Engineer: The target is a DUF4440 domain-containing protein from Bacteroidota: MYKTKLALISILLFFTIQISFGQKKVSEADTKELEAAETKMFDAVLKYDSAYWKDNVPDDYITINADGVMQTKEQILADSSRKNLFAGVSFKLFDRKIRLYGDVAIINGRSQYLMGDKILGEVYHTEIWIRRNGKWMFDGWQGTYTKGTQTNFRPH

The starting design is a 63-residue minibinder: MRSFYRHVAENYTKEEMIEILREFRDLLKSGKYNTERQKKMFTDFSEVAEEYYGSDFIPELLK

How does it sit?

Analyst: Every structure and binding effect here is a computer prediction, with nothing measured. In the binder's first helix, F4 rests against the target's L85, F86 and L120, while S3 hydrogen-bonds to target D67. In the second, I20 and F24 meet target K118 and M115. In the third, R37 hydrogen-bonds to the target backbone at L46 and K83, and M41 and F45 add hydrophobic contact.

Engineer: What does V8S+Y33F do to the binder?

Analyst: Predicted affinity is lower. S8 gains a hydrogen bond to the backbone of target L120, while F33 lacks the hydroxyl to bond with target G88. The binder shifts, and its Y5 leaves target L85, which may contribute. We keep the starting design as the parent sequence.

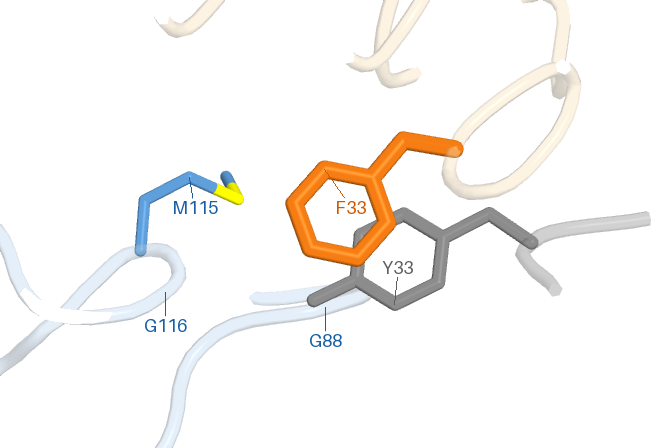
Y33F near target G88 and M115, with the old side chain gray, the new one orange and target residues blue. These views use one predicted model apiece and draw its polar contacts as dashes; the text goes by what most predictions agree on, which may be fewer bonds.

Engineer: What about N11Y+E23I+R37Q?

Analyst: A large predicted loss, with no reliable placement of the binder. Removing E23's negative charge beside target D117 looks sensible, but the mutant also replaces N11 and R37, which both bond to the target backbone. Their effects can't be separated.

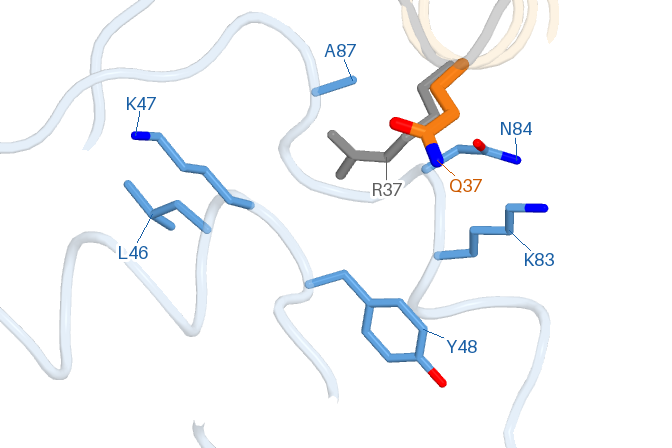
R37Q overlaid on the parent's pose, near target L46, K47 and K83.

Engineer: And V8S+N11Q+K40N?

Analyst: The modelled interface improves, making this the parent sequence. S8 both touches target L120 and bonds to its backbone. Q11 trades target T149 for F153 and R154, and binder Y12 and E16 also reach R154. N40 keeps lysine's contact with target N84. Engaging the target's tail may help, though no edit is isolated.

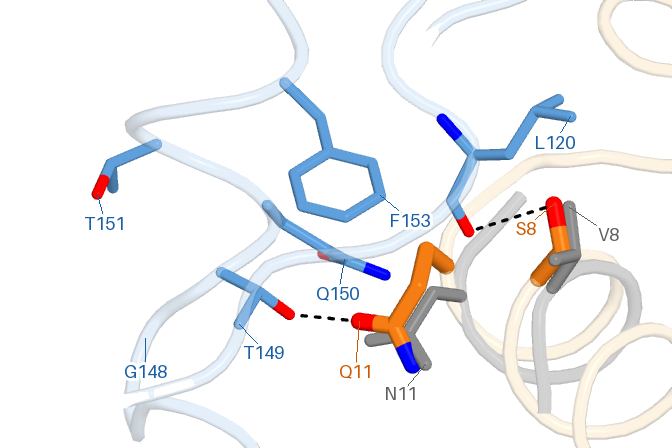
N11Q and V8S near target L120, T149 and F153.

Engineer: How does E10A+I20T+R37A fare?

Analyst: It is predicted to be very harmful, and the binding arrangement becomes uncertain. E10 has no lasting target contact, so likelier causes are shrinking I20 beside target K118 and removing R37's hydrogen-bonding group.

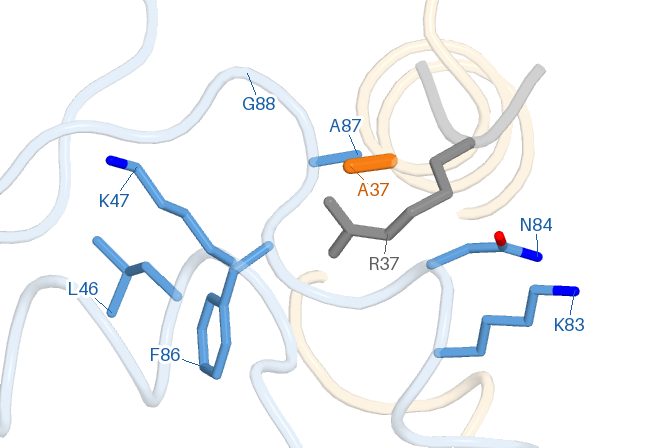
R37A overlaid on the parent's pose, near target L46, K83 and A87.

Engineer: What happens with M1F+Q11L?

Analyst: Predicted affinity is much lower. F1 lies against target V69 and Q71, whereas methionine touches L85. L11 turns from target F153 to L120, T149 and Q150, and binder Y12 stops resting against F153 and R154. The new contacts apparently don't make up for the old.

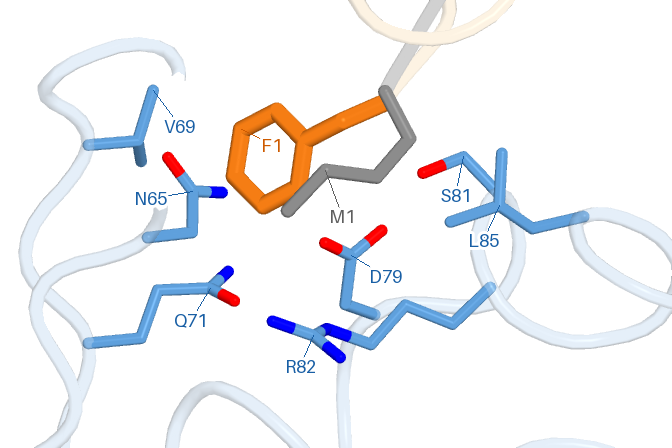
M1F among target V69, Q71, S81 and L85.

Engineer: And M1G+F4R?

Analyst: The modelled interface deteriorates sharply, leaving no dependable pose. Glycine has no side chain to offer target L85, and arginine would bring a charge into F4's hydrophobic site, which is probably costly.

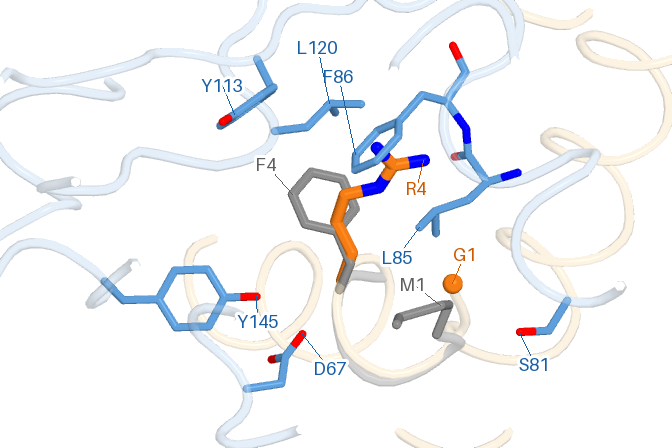
F4R and M1G overlaid on the parent's pose, near target L85, F86 and L120.

Engineer: What does F4D+E16D+M41F give?

Analyst: A large predicted loss, without a trustworthy complex. Aspartate is ill suited to F4's nonpolar surroundings. Shortening E16 could also strain its salt bridge to target R154, and a rigid ring may not fit where M41 meets target A87, V89 and M115.

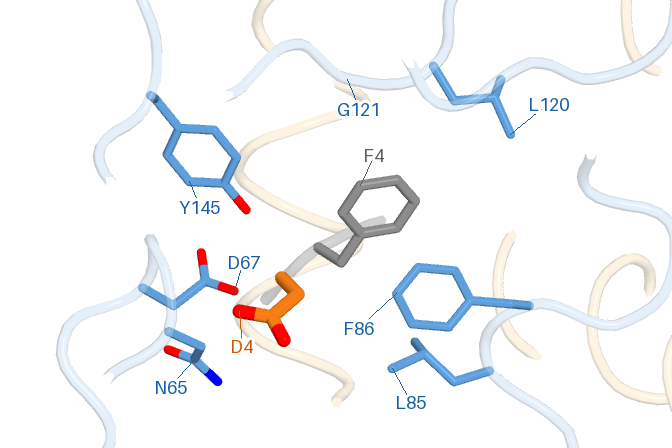
F4D overlaid on the parent's pose, near target L85, F86 and L120.

Engineer: What about R2N+Q38H?

Analyst: This is predicted to be helpful and becomes the parent sequence. Position 2 has no steady target contact either way, and H38 touches target A87 where glutamine also reaches G88. The contacts don't explain the gain.

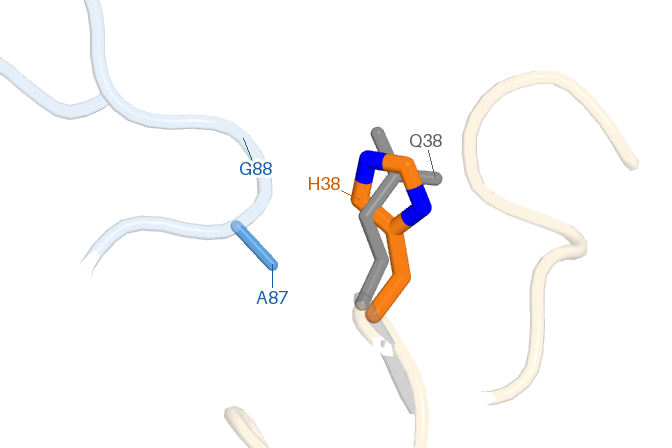
Q38H beside target A87 and G88.

Engineer: And F24Y+R37Y?

Analyst: The pair is predicted to be harmless, with no clear gain, so the parent sequence stays. Y37 touches target K83 but loses arginine's backbone hydrogen bonds. Y24 stays against target M115 and adds a bond to the A87 backbone, perhaps compensating. So R37 is replaceable in at least this combination.

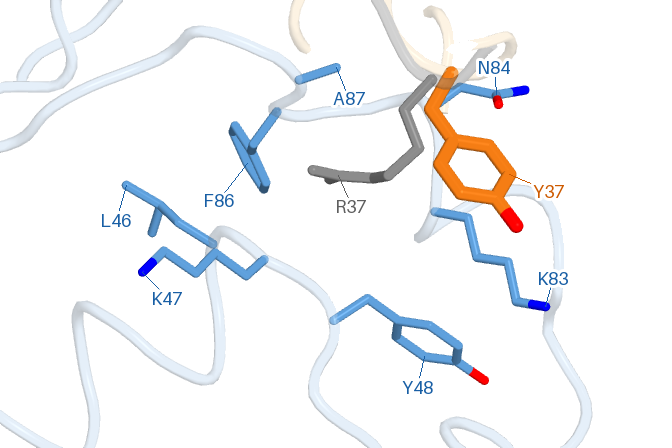
R37Y near target L46, K83 and A87.

Engineer: How does Q11N+Y12E do?

Analyst: Predicted affinity is far lower, and the binder's position is unresolved. In the parent, Q11 engages target F153 and R154, and Y12 bonds to the backbone at I119 and F153. Shortening both side chains may undo that arrangement.

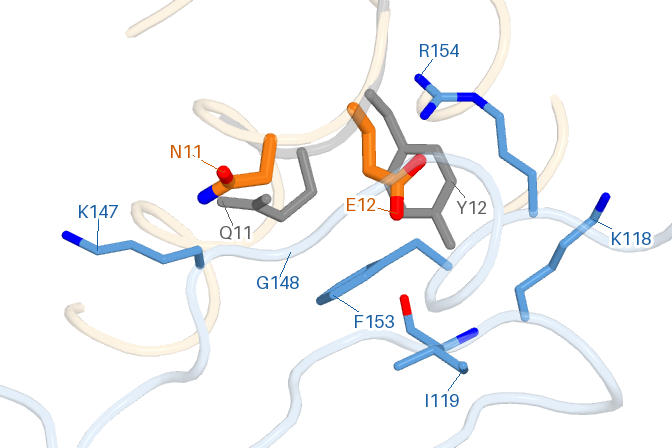
Y12E and Q11N overlaid on the parent's pose, near target I119, F153 and R154.

Engineer: What does L27K+Y33F do?

Analyst: It brings a predicted gain and is carried forward as the parent sequence. K27 just grazes target G116, where leucine has no steady contact, and F33 stays against target G88 without the hydrogen bond. Lysine's charge might suit the nearby target D117, but no salt bridge appears, so that is speculation.

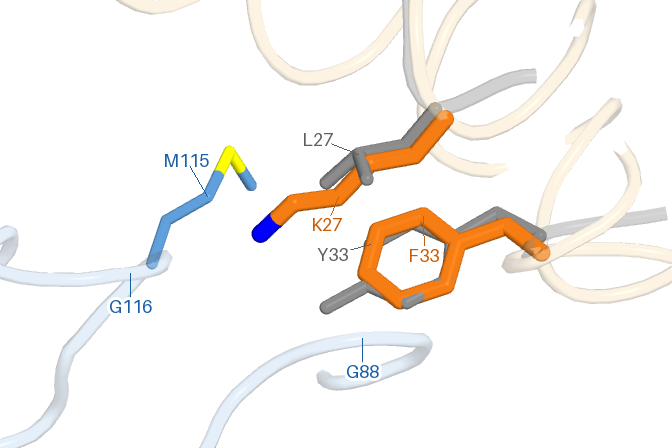
Y33F and L27K near target G88, M115 and G116.

Engineer: And I20Y+K27L+F33Y?

Analyst: The modelled interface deteriorates greatly. Y20 extends from target K118 to M115 and L120, so more contact is no guarantee of improvement. The ring may crowd that spot, but the other edits undo the preceding gain, so I20Y can't take all the blame.

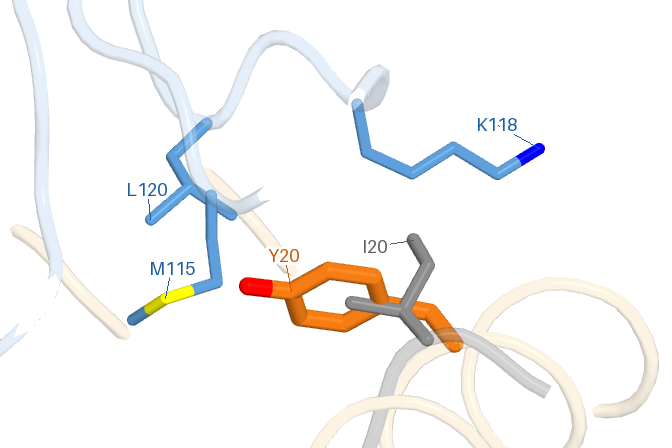
I20Y against target M115, K118 and L120.

Engineer: What about Q11N+F33K?

Analyst: A predicted loss. N11 still touches target F153 and adds R154, whereas K33 gives up the ring's contact with target G88. That suggests a ring suits position 33, since glycine leaves a flat stretch of backbone exposed.

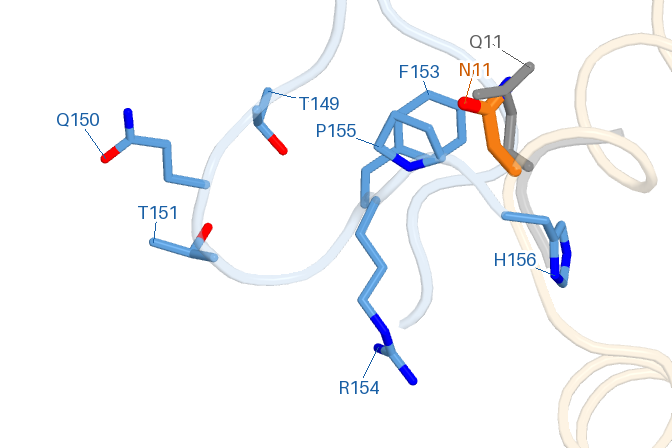
Q11N near target F153 and R154.

Engineer: How does M1Q+F4M fare?

Analyst: It is predicted to be very harmful, with no credible docking. Glutamine puts a polar group by target L85. Methionine at 4 is hydrophobic, but may not fill the space that the ring occupies among target L85, F86, Y113 and L120.

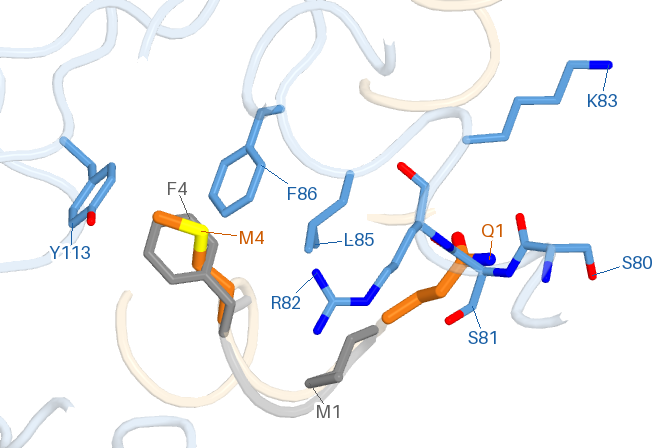
F4M and M1Q overlaid on the parent's pose, near target L85, F86 and Y113.

Engineer: And F4Y+I20M?

Analyst: Predicted affinity is much lower, and the pose is doubtful. Both edits look mild, but F4's site may lack room for a hydroxyl, or the contact with target K118 may depend on isoleucine's branched shape.

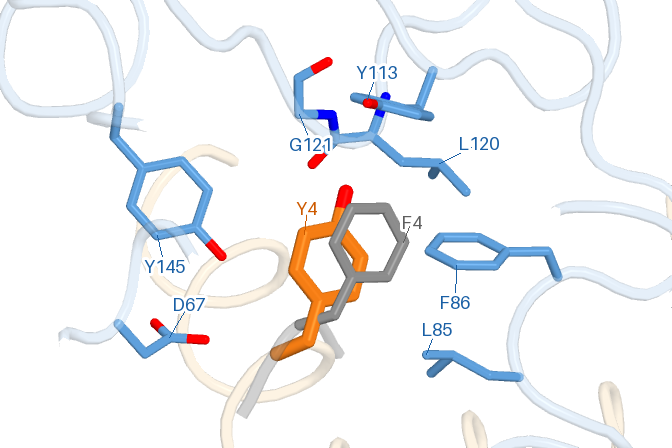
F4Y overlaid on the parent's pose, near target F86, Y113 and L120.

Engineer: What happens with E16D+I20K+R37M?

Analyst: A large predicted loss, and the binder can't be placed with confidence. D16 has less reach toward target R154, K20 would put a positive charge beside target K118, and M37 can't reproduce arginine's hydrogen bonds. Any of these could matter.

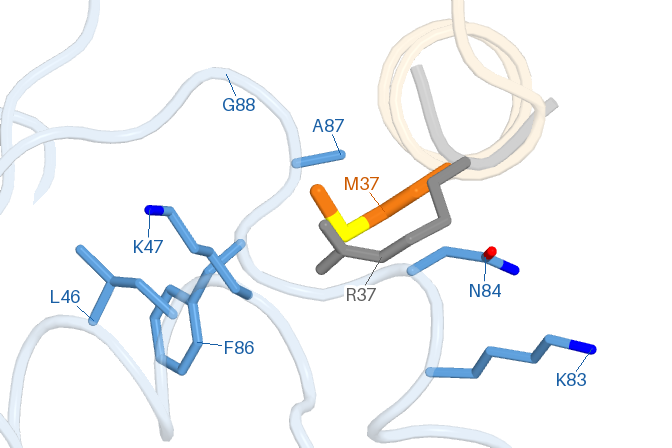
R37M overlaid on the parent's pose, near target L46, K47 and K83.

Engineer: What about F4V+R37Q?

Analyst: The modelled interface deteriorates severely, with no settled arrangement. Valine probably underfills F4's site, and glutamine may be too short to bridge target L46 and K83.

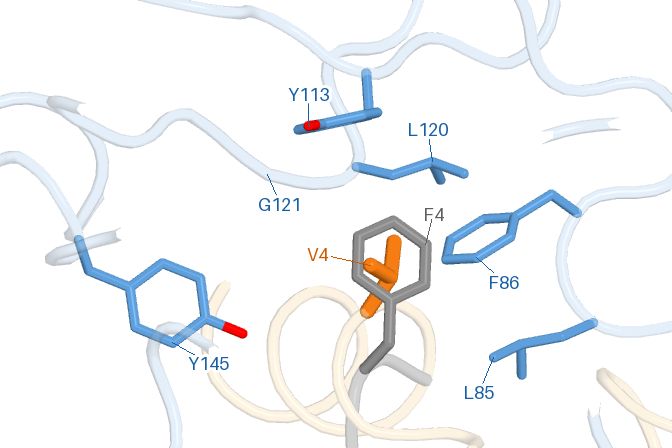
F4V near target L85, F86, Y113 and L120.

Engineer: And F4L+K27D+R37V?

Analyst: Predicted affinity is far lower. L4 keeps target F86, Y113 and L120 but swaps L85 for V89, and binder Y5 leaves L85 as the pose moves. D27 places a negative charge near target D117, and V37 loses the backbone hydrogen bonds. A new salt bridge from binder E23 to target K118 apparently can't offset this.

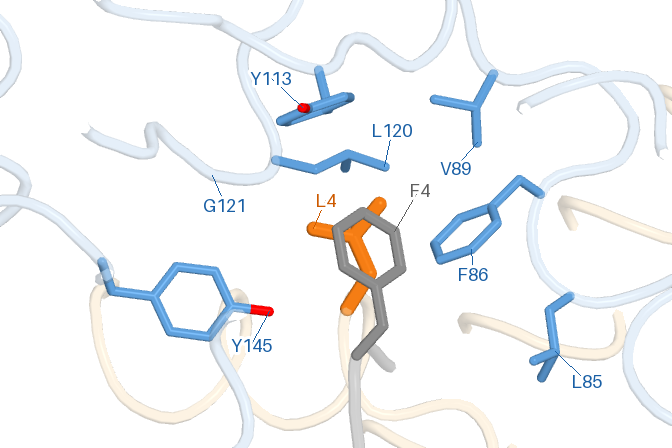
F4L among target F86, V89, Y113 and L120.

Engineer: What does F24L+N40H give?

Analyst: A predicted loss, so the parent sequence stands. L24 still meets target M115 and H40 still meets target N84, though binder M41 loses N84. Leucine may cover M115 less well than a ring, but the contacts say little.

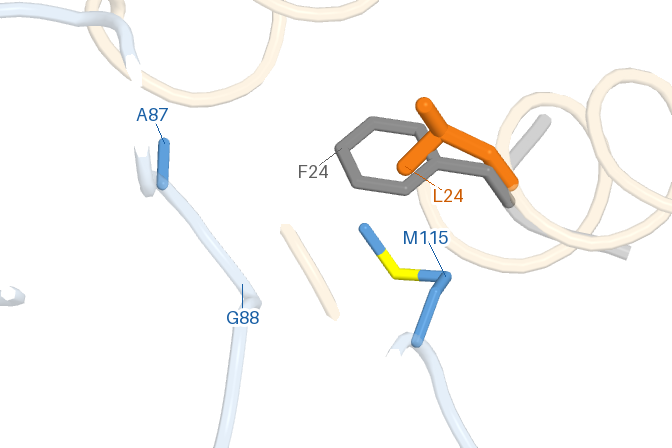
F24L near target A87, G88 and M115.

Engineer: Which design comes out best overall?

Analyst: The one carrying R2N+V8S+N11Q+L27K+Y33F+Q38H+K40N: MNSFYRHSAEQYTKEEMIEILREFRDKLKSGKFNTERHKNMFTDFSEVAEEYYGSDFIPELLK

Its predicted affinity is much higher than the starting design's, and its interface is modelled with confidence.

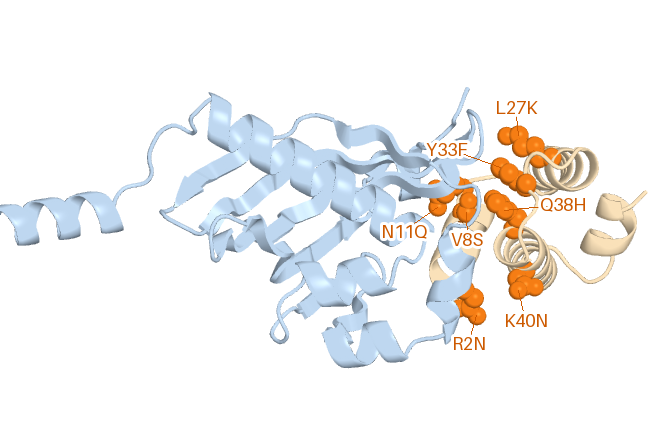
The final complex, with the target pale blue, the binder pale orange and the side chains that differ from the start as orange spheres.

Engineer: So what does this target want from a binder?

Analyst: The predictions favor a hydrophobic center, with binder F4 among target L85, F86, Y113 and L120, supported by M1, I20, M41 and F45. Every mutant altering M1, F4 or I20 shows a large predicted loss, though always alongside other edits. Rings appear to suit binder positions 24 and 33, against target M115 and G88.

Around that center, they favor side chains that hydrogen-bond to the target backbone: Y5 to L85, S8 to L120, Y12 to I119, and R37 to L46 and K83. Replacing R37 is tolerated only as tyrosine together with F24Y. Binder Q11 and E16 hold the target's tail at F153 and R154, and the best design also has N2, K27, H38 and N40, whose individual value is unknown.

The predictions argue against charged, polar or smaller side chains at binder position 4, reshaping position 20, shortening Y12 or E16, and adding negative charge near target D117.